Nanobody mutations against an MBL fold metallo-hydrolase

The target is an MBL fold metallo-hydrolase from Eubacterium, and the binder is a 113-residue nanobody (VHH).

Target sequence: MSEIKIKKMILGVIDTNLYIVYDNDKKEAVIIDPADEPGRIMNAIKKLDVKPVAIFLTHGHYDHILAANFIKNYYHIPIVAHNREKTLLKNSNLNLSAENDCSTKVYPDIFVKDKEEVEVGGMTFKVFYTPGHTAGSCCYYMESEKIMFSGDTMFAGTCGRCDLPTGDPVRMAKSIEKLLKLSDEVVVFPGHGDQTVIGIERFYYQW

Starting nanobody: QVQLQESGGGLVQAGGSLRLSCAASGNTYRLLLMGWYRQAPGKEREFVAAIPSGRPPKYADSVKGRFTISRDNAKNTVYLQMNSLKPEDTAVYYCASLFGRYWGQGTQVTVSS

Predicted starting complex, target first:
């Protein structure tokens, strides 16, 4: 079994984590949350010598999507998002891009649903629907690797805010409860800040 | 991949001290939680101590106040300082990462009366 590699880049004005995820043998990569600065993303792809095959969005806030259209068009690859994020992604007021002077609309090519498995680049991602930060927030879970990309649902020691348009603190609490049922060794790669582990979050922090 | 190699075990008299080391290598995100477990003859492997990166350590009740876990991130090395050793501490001590997803080969600690 080939090793899965993860390249983290901190991009944009509020330090959003982008992840380039690829199988080391196949060199086909998924780009998760192409936050901003497409030139830096393209340079990293070149240095890694990988072929992008899809863009995955954890949610549609501006700071996770500013480079999405550029990267899609440059590499001719689809944008994947949860079907419940569609309205937020196409509305620059709901995705907060308008109020941040970077009006952007994103139209995903492929919509996914809870528990759906997406196979791409020799990799399998299970979708967890995790509303709360936004109505269509989701996580991408690689069960074989015991790693999860949580966007702004779960951070190290905290969760994403729920007071923006389409946010819901009651749904966030249920989403976090669902994620905490994963096995202890699952490593979490959040949309902001440092990675954590489900067992650390369950054991050391009160949720 | 993660590789874990323990050292520092041996024979010590009751009341004595030993310091175990665990040299770790591999993907840094798989080393976020490091710990020590032990297995006495005829018993199941049991938790001793854990230290998450950037978080306070946790200890089994049986070793609190006597054992101290620490880590040196520059050397990717985890230590277990064992003081006031008792014959009941006799076991093979295993370094582990991520709640036992990866294990070292173990190092023998024997505490004589």
């Amino acid at each position: 079994m080939s090793e899965i590699k993860i390249k983290k880049m901190i991009l944009g004005v509020i330090d959003t984590n982008l992840y380039i995820v690829y199988d080391n043998d196949k060199k086909e990569a998924v780009i998760i949350d192409p936050a901003d600065e497409p030139g830096r993303i393209m340079n990293a792809i070149k240095k890694l010598d990988v072929k992008p095959v899809a863009i995955f969005l954890t949610h549609g806030h501006y700071d996770h999507i500013l480079a999405a259209n550029f990267i899609k068009n440059y590499y001719h690859i689809p944008i994947v998002a949860h079907n419940r994020e569609k309205t937020l992604l196409k509305n620059s007021n709901l995705n907060l891009s308008a109020e941040n002077d970077c009006s952007t609309k994103v139209y995903p090519d492929i919509f996914v649903k809870d528990k759906e498995e997406v196979e791409v680049g020799g990799m399998t991602f299970k979708v967890f629907y995790t509303p709360g930060h936004t109505a269509g927030s989701c996580c991408y879970y690689m069960e074989s690797e015991k790693i999860m990309f949580s966007g702004d649902t779960m951070f190290a020691g905290t969760c994403g805010r729920c007071d923006l348009p389409t946010g819901d603190p009651v749904r966030m609490a249920k989403s976090i409860e669902k994620l905490l049922k994963l096995s202890d060794e699952v490593v979490v790669f959040p949309g902001h800040g440092d990675q954590t582990v489900i067992g650390i979050e369950r054991f050391y922090y009160q949720w | 991949q993660v590789q874990l190699q323990e050292s520092g075990g041996g024979l010590v008299q009751a009341g004595g001290s030993l310091r175990l080391s665990c040299a770790a290598s591999g993907n840094t995100y798989r080393l976020l939680l490091m710990g020590w477990y032990r297995q006495a003859p005829g018993k199941e492997r049991e938790f001793v101590a854990a230290i998450p990166s950037g978080r306070p350590p946790k200890y089994a009740d049986s070793v609190k106040g006597r054992f101290t876990i620490s880590r040196d991130n520059a050397k990717n090395t985890v230590y277990l300082q064992m003081n006031s050793l008792k014959p009941e501490d006799t076991a093979v001590y295993y370094c582990a990462s991520l709640f036992g997803r990866y294990w070292g080969q173990g190092t023998q600690v024997t505490v004589s009366s």

The target site combines strand residues such as Val187 and Phe189, loop residues including Asp184, Glu185, Val197 and Tyr205, and helical residues including Glu145, Ile200, Phe203 and Tyr204. Numbering runs sequentially along each chain, without an antibody scheme.

All structures and verdicts on binding here are computed, and none has been checked by experiment. Each round mutates the nanobody's parent sequence, meaning the best design so far.

1. Q: The binder's Leu98, in CDR3, rests against target Glu185, Val187 and Val197. What does p.Leu98Lys do?

A: The mutant is expected to be a much weaker binder and is dropped. It has no reliable modelled pose. Lysine might seem a good partner for the glutamate, but placing its charge beside two valines probably costs more than it returns.

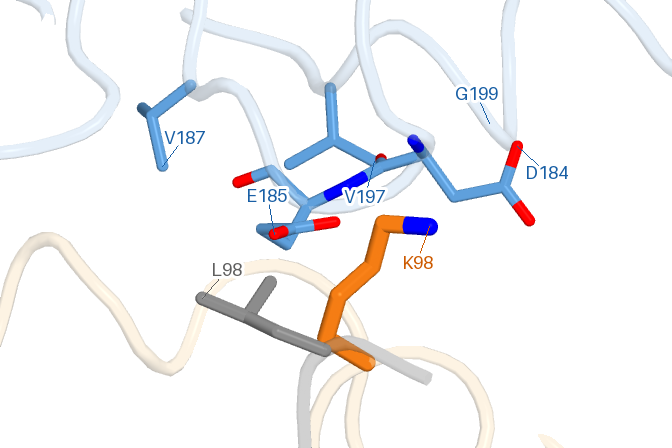
The p.Leu98Lys site, with the old side chain gray, the new one orange, and target residues including Glu185, Val187 and Val197 blue. The close-ups each come from a single predicted structure, whose polar contacts are dashed; some don't hold up in repeat predictions, and the text doesn't count them.

2. Q: In CDR2, Pro52 sits against target Ile200 and Tyr204. How does p.Pro52Val fare?

A: A much weaker binder is predicted, so the parent sequence stays. The variant cannot be placed with confidence. Valine is also nonpolar, which suggests that proline's ring shape or its restraint of the backbone matters here.

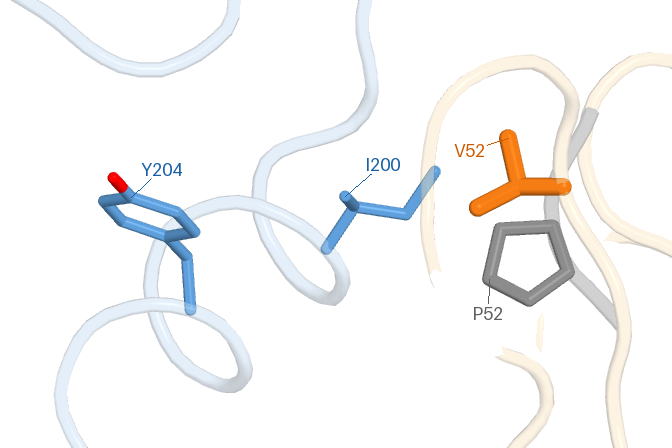
The p.Pro52Val mutation beside target Ile200 and Tyr204.

3. Q: Phe99 of CDR3 lies against target Asp184 and Gly199. What follows from p.Phe99Arg?

A: This variant is expected to bind far more weakly and is set aside. Its pose is uncertain, so no pairing with the aspartate can be claimed. A flat ring may cover the surface at the glycine better than a flexible, charged chain.

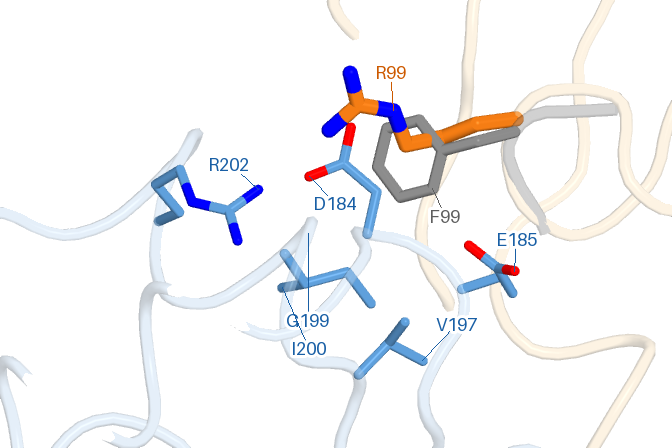
The p.Phe99Arg variant overlaid on the parent pose, near target Asp184, Gly199 and Ile200.

4. Q: Lys58 in CDR2 touches target Phe203 and Tyr204, while the binder's Leu98 meets target Glu185, Val187 and Val197. What happens with p.Lys58Leu and p.Leu98Lys together?

A: The pair gives a much weaker predicted binder and is discarded. No dependable pose emerges. Lysine at 98 is damaging enough alone in round 1, so little can be learned about leucine at 58.

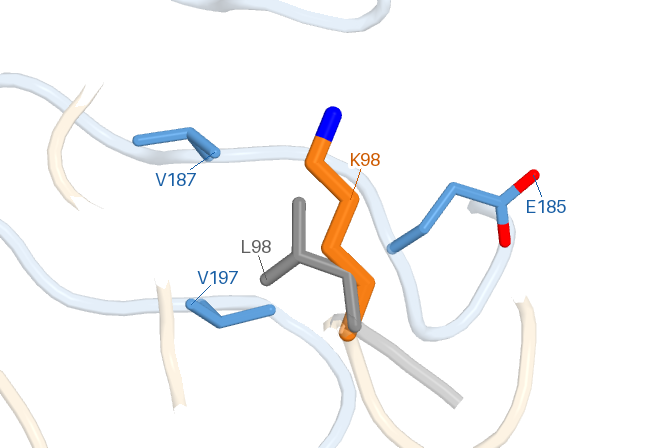
The p.Leu98Lys mutation among target Glu185, Val187 and Val197.

5. Q: Tyr29 in CDR1 contacts target Ile6, Ile147, Val187 and Phe189, and Pro57 in CDR2 grazes target Tyr204. What comes of p.Tyr29Phe with p.Pro57Thr?

A: The result is expected to be a weaker binder, and neither mutation is kept. Its placement is unresolved. Losing the tyrosine hydroxyl or loosening the backbone at 57 could be responsible, and the pair cannot separate these effects.

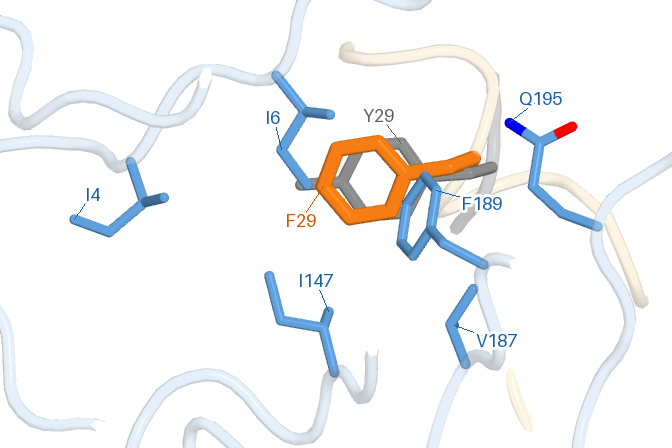
The p.Tyr29Phe mutation near target Ile6, Ile147, Val187 and Phe189.

6. Q: The binder's Phe99 still covers target Asp184 and Gly199. How does p.Phe99Ile compare?

A: Predicted binding is far weaker, and phenylalanine stays. There is no trustworthy pose to inspect. With both arginine and isoleucine disfavored, the position seems to need the broad aromatic ring, beyond simple hydrophobicity.

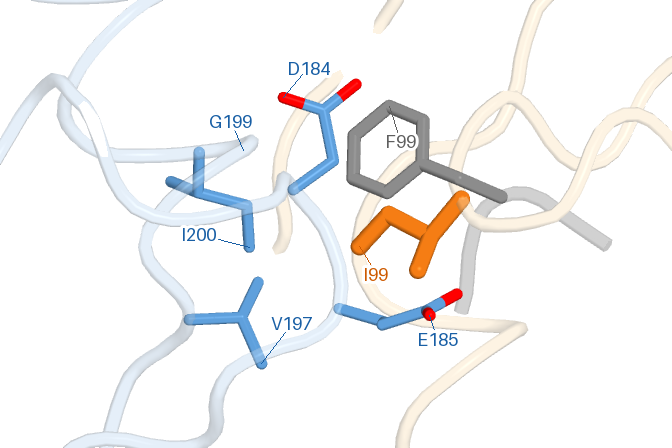
The p.Phe99Ile mutation with target Asp184, Val197, Gly199 and Ile200.

7. Q: In CDR1, Asn27 hydrogen-bonds to target Glu3, and Tyr29 occupies the nonpolar patch around target Val187 and Phe189. What is the effect of p.Asn27Tyr plus p.Tyr29Arg?

A: A far weaker binder is expected, leaving the parent sequence unchanged. The new contacts cannot be assigned reliably. Putting charge on a nonpolar patch is a plausible cause, though replacing the asparagine may contribute.

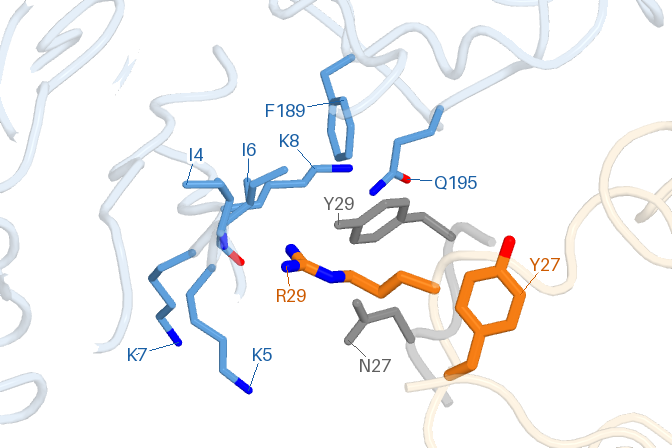
The p.Asn27Tyr and p.Tyr29Arg variant overlaid on the parent pose, near target Ile6, Phe189 and Gln195.

8. Q: Arg30 in CDR1 forms a salt bridge with target Glu145 and hydrogen-bonds to its backbone. Arg55 in CDR2 only brushes target Ala156, Gly157 and Glu201. What do p.Arg30Asp and p.Arg55Tyr do together?

A: The double mutant is expected to be a stronger binder and becomes the parent sequence. Asp30 has no steady target contact, while Tyr55 leans on target Tyr205. The binder's Arg101 takes up a hydrogen bond to the target's Glu145 backbone, perhaps compensating for the departed arginine. CDR1 also loses the Asn27 bond to target Glu3 and the Tyr29 contact with target Ile6. This round alone cannot credit either mutation.

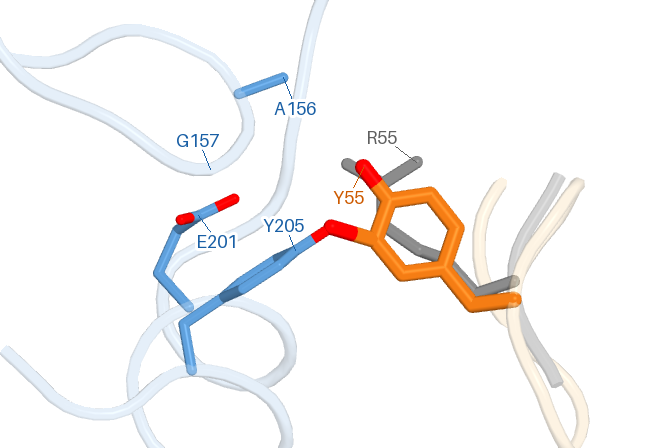
The p.Arg55Tyr mutation with target Ala156, Gly157, Glu201 and Tyr205.

9. Q: The binder's Pro52 remains against target Ile200 and Tyr204. What does p.Pro52Arg bring?

A: It yields a much weaker predicted binder and is rejected. No convincing pose is found. Taken with the valine result, this suggests a snug position suited to a compact, rigid residue.

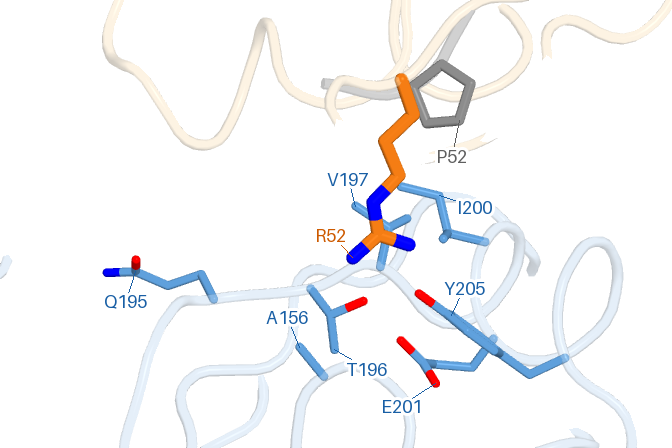
The p.Pro52Arg variant overlaid on the parent pose, near target Ile200, Glu201 and Tyr205.

10. Q: Leu32 in CDR1 lies along target Gln195, Thr196 and Val197, and the binder's Lys58 meets target Phe203 and Tyr204. How does p.Leu32Met with p.Lys58Ser fare?

A: Binding is expected to be much weaker, so both mutations are dropped. The modelled arrangement is uncertain. Flexible methionine may fit less neatly than leucine, or serine may be too short to reach the aromatic rings.

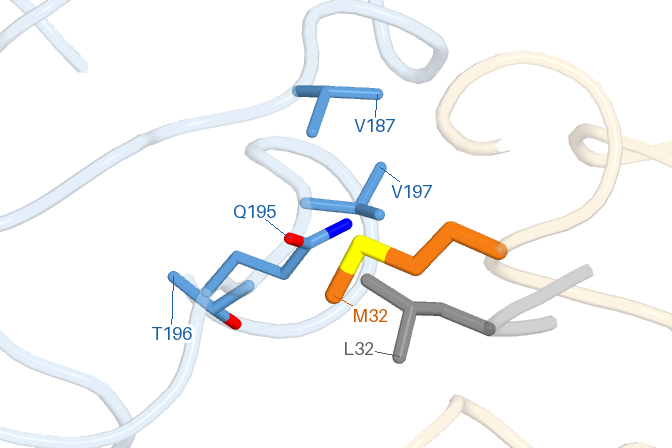
The p.Leu32Met mutation beside target Val187, Gln195, Thr196 and Val197.

11. Q: The binder's Tyr55 leans on target Tyr205. What happens when p.Tyr55Arg restores the original residue?

A: The variant is expected to bind about equally well, and the parent sequence keeps tyrosine. Arg55 now both touches and hydrogen-bonds to target Tyr205. Because this variant differs from the start only by p.Arg30Asp, that mutation appears to account for the gain in round 8. Its benefit may be indirect, since the aspartate's own contacts offer no explanation.

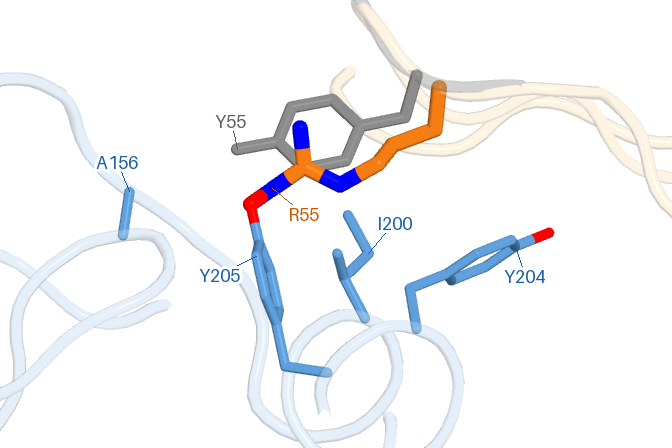
The p.Tyr55Arg mutation near target Ile200, Tyr204 and Tyr205.

12. Q: With the binder's Tyr55 still against target Tyr205, what does p.Tyr55Ala do?

A: A stronger binder is predicted, and alanine enters the parent sequence. Ala55 settles against target Tyr204, as does the binder's Leu33, while its Lys58 gains a hydrogen bond to the backbone of target Phe203. A small side chain probably lets CDR2 sit closer to this helix than either tyrosine or arginine allows.

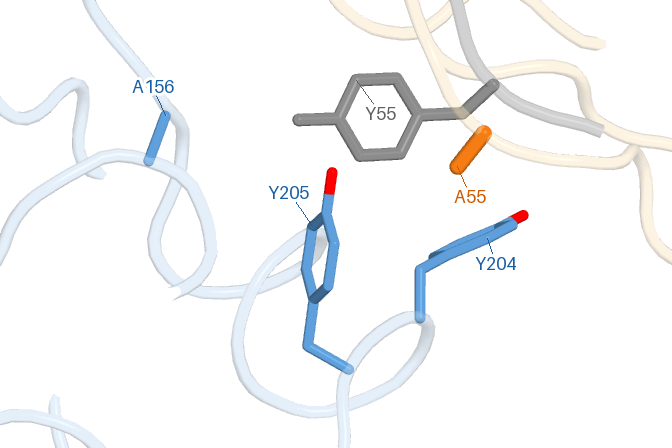
The p.Tyr55Ala mutation with target Ala156, Tyr204 and Tyr205.

13. Q: The binder's Tyr29 now touches target Val187, Phe189 and Gln195. What follows from p.Tyr29Gly?

A: The mutant is expected to be a far weaker binder and is not kept. Its pose cannot be trusted. Glycine presumably leaves the nonpolar patch uncovered and makes CDR1 more flexible.

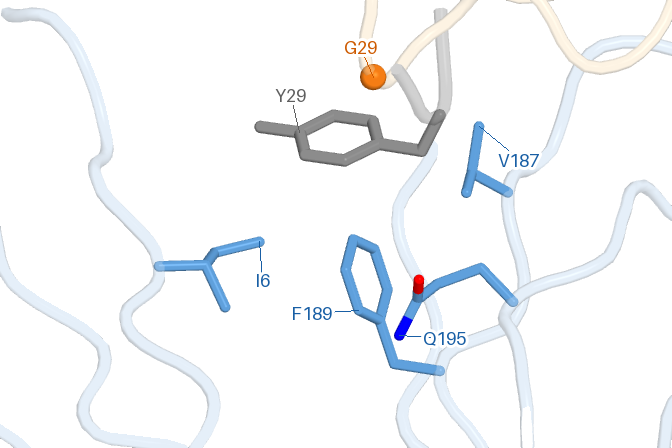
The p.Tyr29Gly variant overlaid on the parent pose, with target Ile6, Val187, Phe189 and Gln195.

14. Q: Leu33 in CDR1 contacts target Ile200 and Tyr204. How does p.Leu33Glu compare?

A: It is expected to make a stronger binder and is carried forward. Glu33 keeps only the contact with target Ile200. Elsewhere, the binder's Gly54 backbone gains a hydrogen bond to target Tyr205, and its Phe99 reaches target Ile200. The gain may come from the neighboring loops settling differently, as no salt bridge appears that would explain a benefit from the charge.

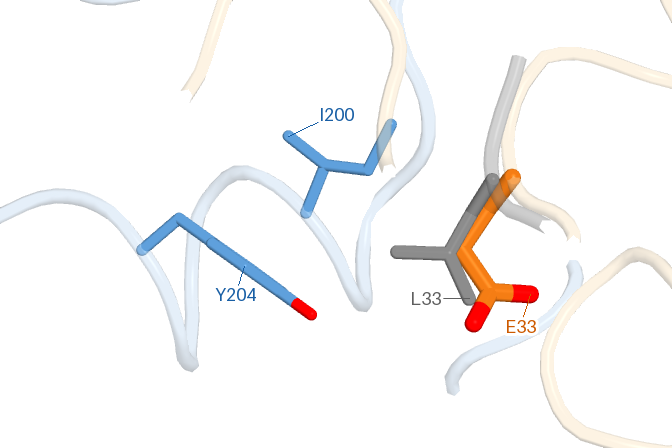
The p.Leu33Glu mutation beside target Ile200 and Tyr204.

15. Q: In CDR2, Ser53 skims target Ile200, while Lys58 bonds to the target's Phe203 backbone and rests on its Tyr204. What comes of p.Ser53Thr with p.Lys58Arg?

A: Although both mutations are conservative, a much weaker binder is predicted, and the parent sequence stands. Thr53 still only skims target Ile200, and Arg58 has no stable contact. The binder's Pro52 and Ala55 lose target Tyr204, and its Gly54 loses the bond to target Tyr205. Either bulkier residue could be displacing the loop.

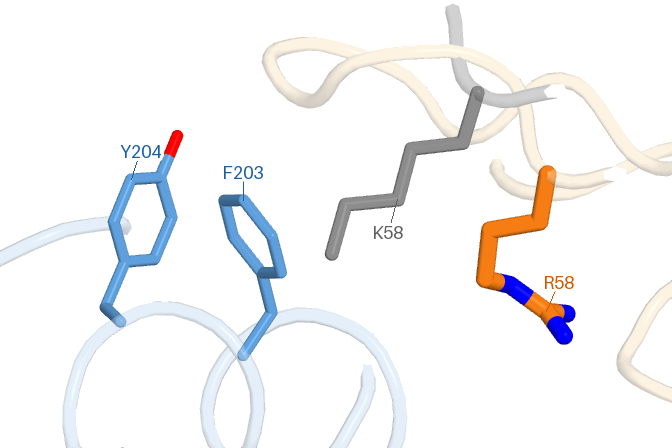
The p.Lys58Arg mutation near target Phe203 and Tyr204.

16. Q: The binder's Lys58 retains its bond to the target's Phe203 backbone and its contact with target Tyr204. What does p.Lys58Met do alone?

A: This is expected to be a much weaker binder, so lysine stays. Met58 scarcely reaches target Phe203. CDR2 shifts: Ala55 and Pro56 meet target Phe203, the Gly54 bond moves from target Tyr205 to Tyr204, and Pro52 loses target Tyr204. The binder's Phe99 also loses target Phe203. Methionine is similarly long but lacks the amino group, suggesting that lysine's hydrogen bond holds the loop in register.

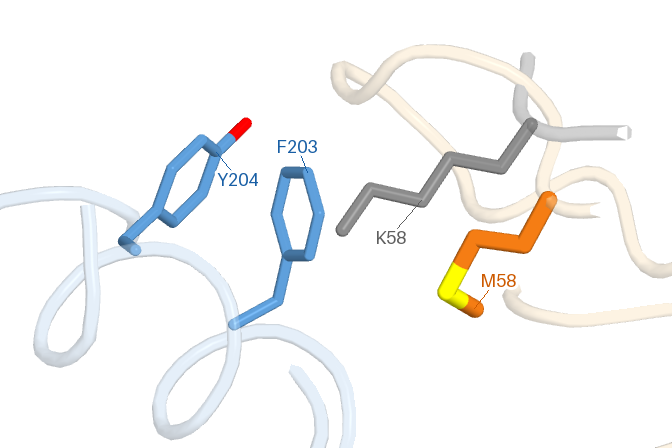
The p.Lys58Met mutation near target Phe203 and Tyr204.

17. Q: The binder's Tyr29 covers target Val187 and Phe189, and its Glu33 touches target Ile200. What is the effect of p.Tyr29Phe plus p.Glu33Lys?

A: The prediction is for a far weaker binder, and the pair is dropped. No reliable complex emerges. The charge reversal may be costly, but p.Tyr29Phe also appears in the weaker variant of round 5, so neither mutation can be singled out.

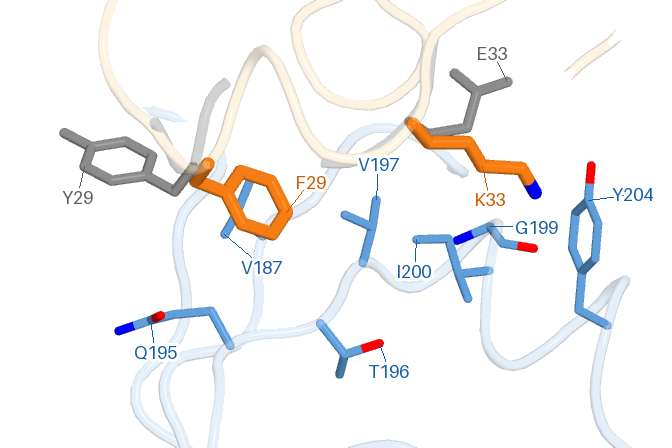
The p.Tyr29Phe and p.Glu33Lys variant overlaid on the parent pose, near target Val187, Ile200 and Tyr204.

The best design comes from round 14 and carries p.Arg30Asp, p.Leu33Glu and p.Arg55Ala relative to the start. It is expected to be a much stronger binder than the starting nanobody, and its interface is modelled with confidence.

Final nanobody: QVQLQESGGGLVQAGGSLRLSCAASGNTYDLLEMGWYRQAPGKEREFVAAIPSGAPPKYADSVKGRFTISRDNAKNTVYLQMNSLKPEDTAVYYCASLFGRYWGQGTQVTVSS

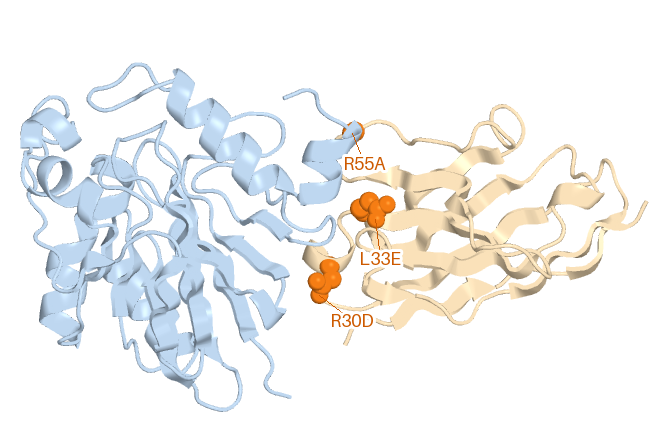
The whole final complex, with the target pale blue, the binder pale orange, and side chains that differ from the start as orange spheres.

The predictions favor a binder that covers the target's nonpolar surfaces with closely fitting side chains. These are Tyr29 over target Val187 and Phe189, Leu98 against target Val187 and Val197, aromatic Phe99 around target Gly199 and Ile200, and rigid Pro52 against target Ile200 and Tyr204. The binder's Leu32 and Arg101 also contact the target, though neither is tested alone.

Near target Phe203 to Tyr205, the predictions favor Lys58 for its hydrogen bond to the target backbone, a small residue at binder position 55, and a CDR2 arrangement that lets Gly54 bond to target Tyr205. In CDR1, they prefer aspartate to arginine at 30 and glutamate to leucine at 33, apparently for indirect reasons.

They disfavor positive charge at binder positions 98 and 99, loss of the ring at 29, 52 or 99, and methionine at 58. Acidic residues at this site are not sufficient reason to add a basic side chain where a nonpolar one already fits.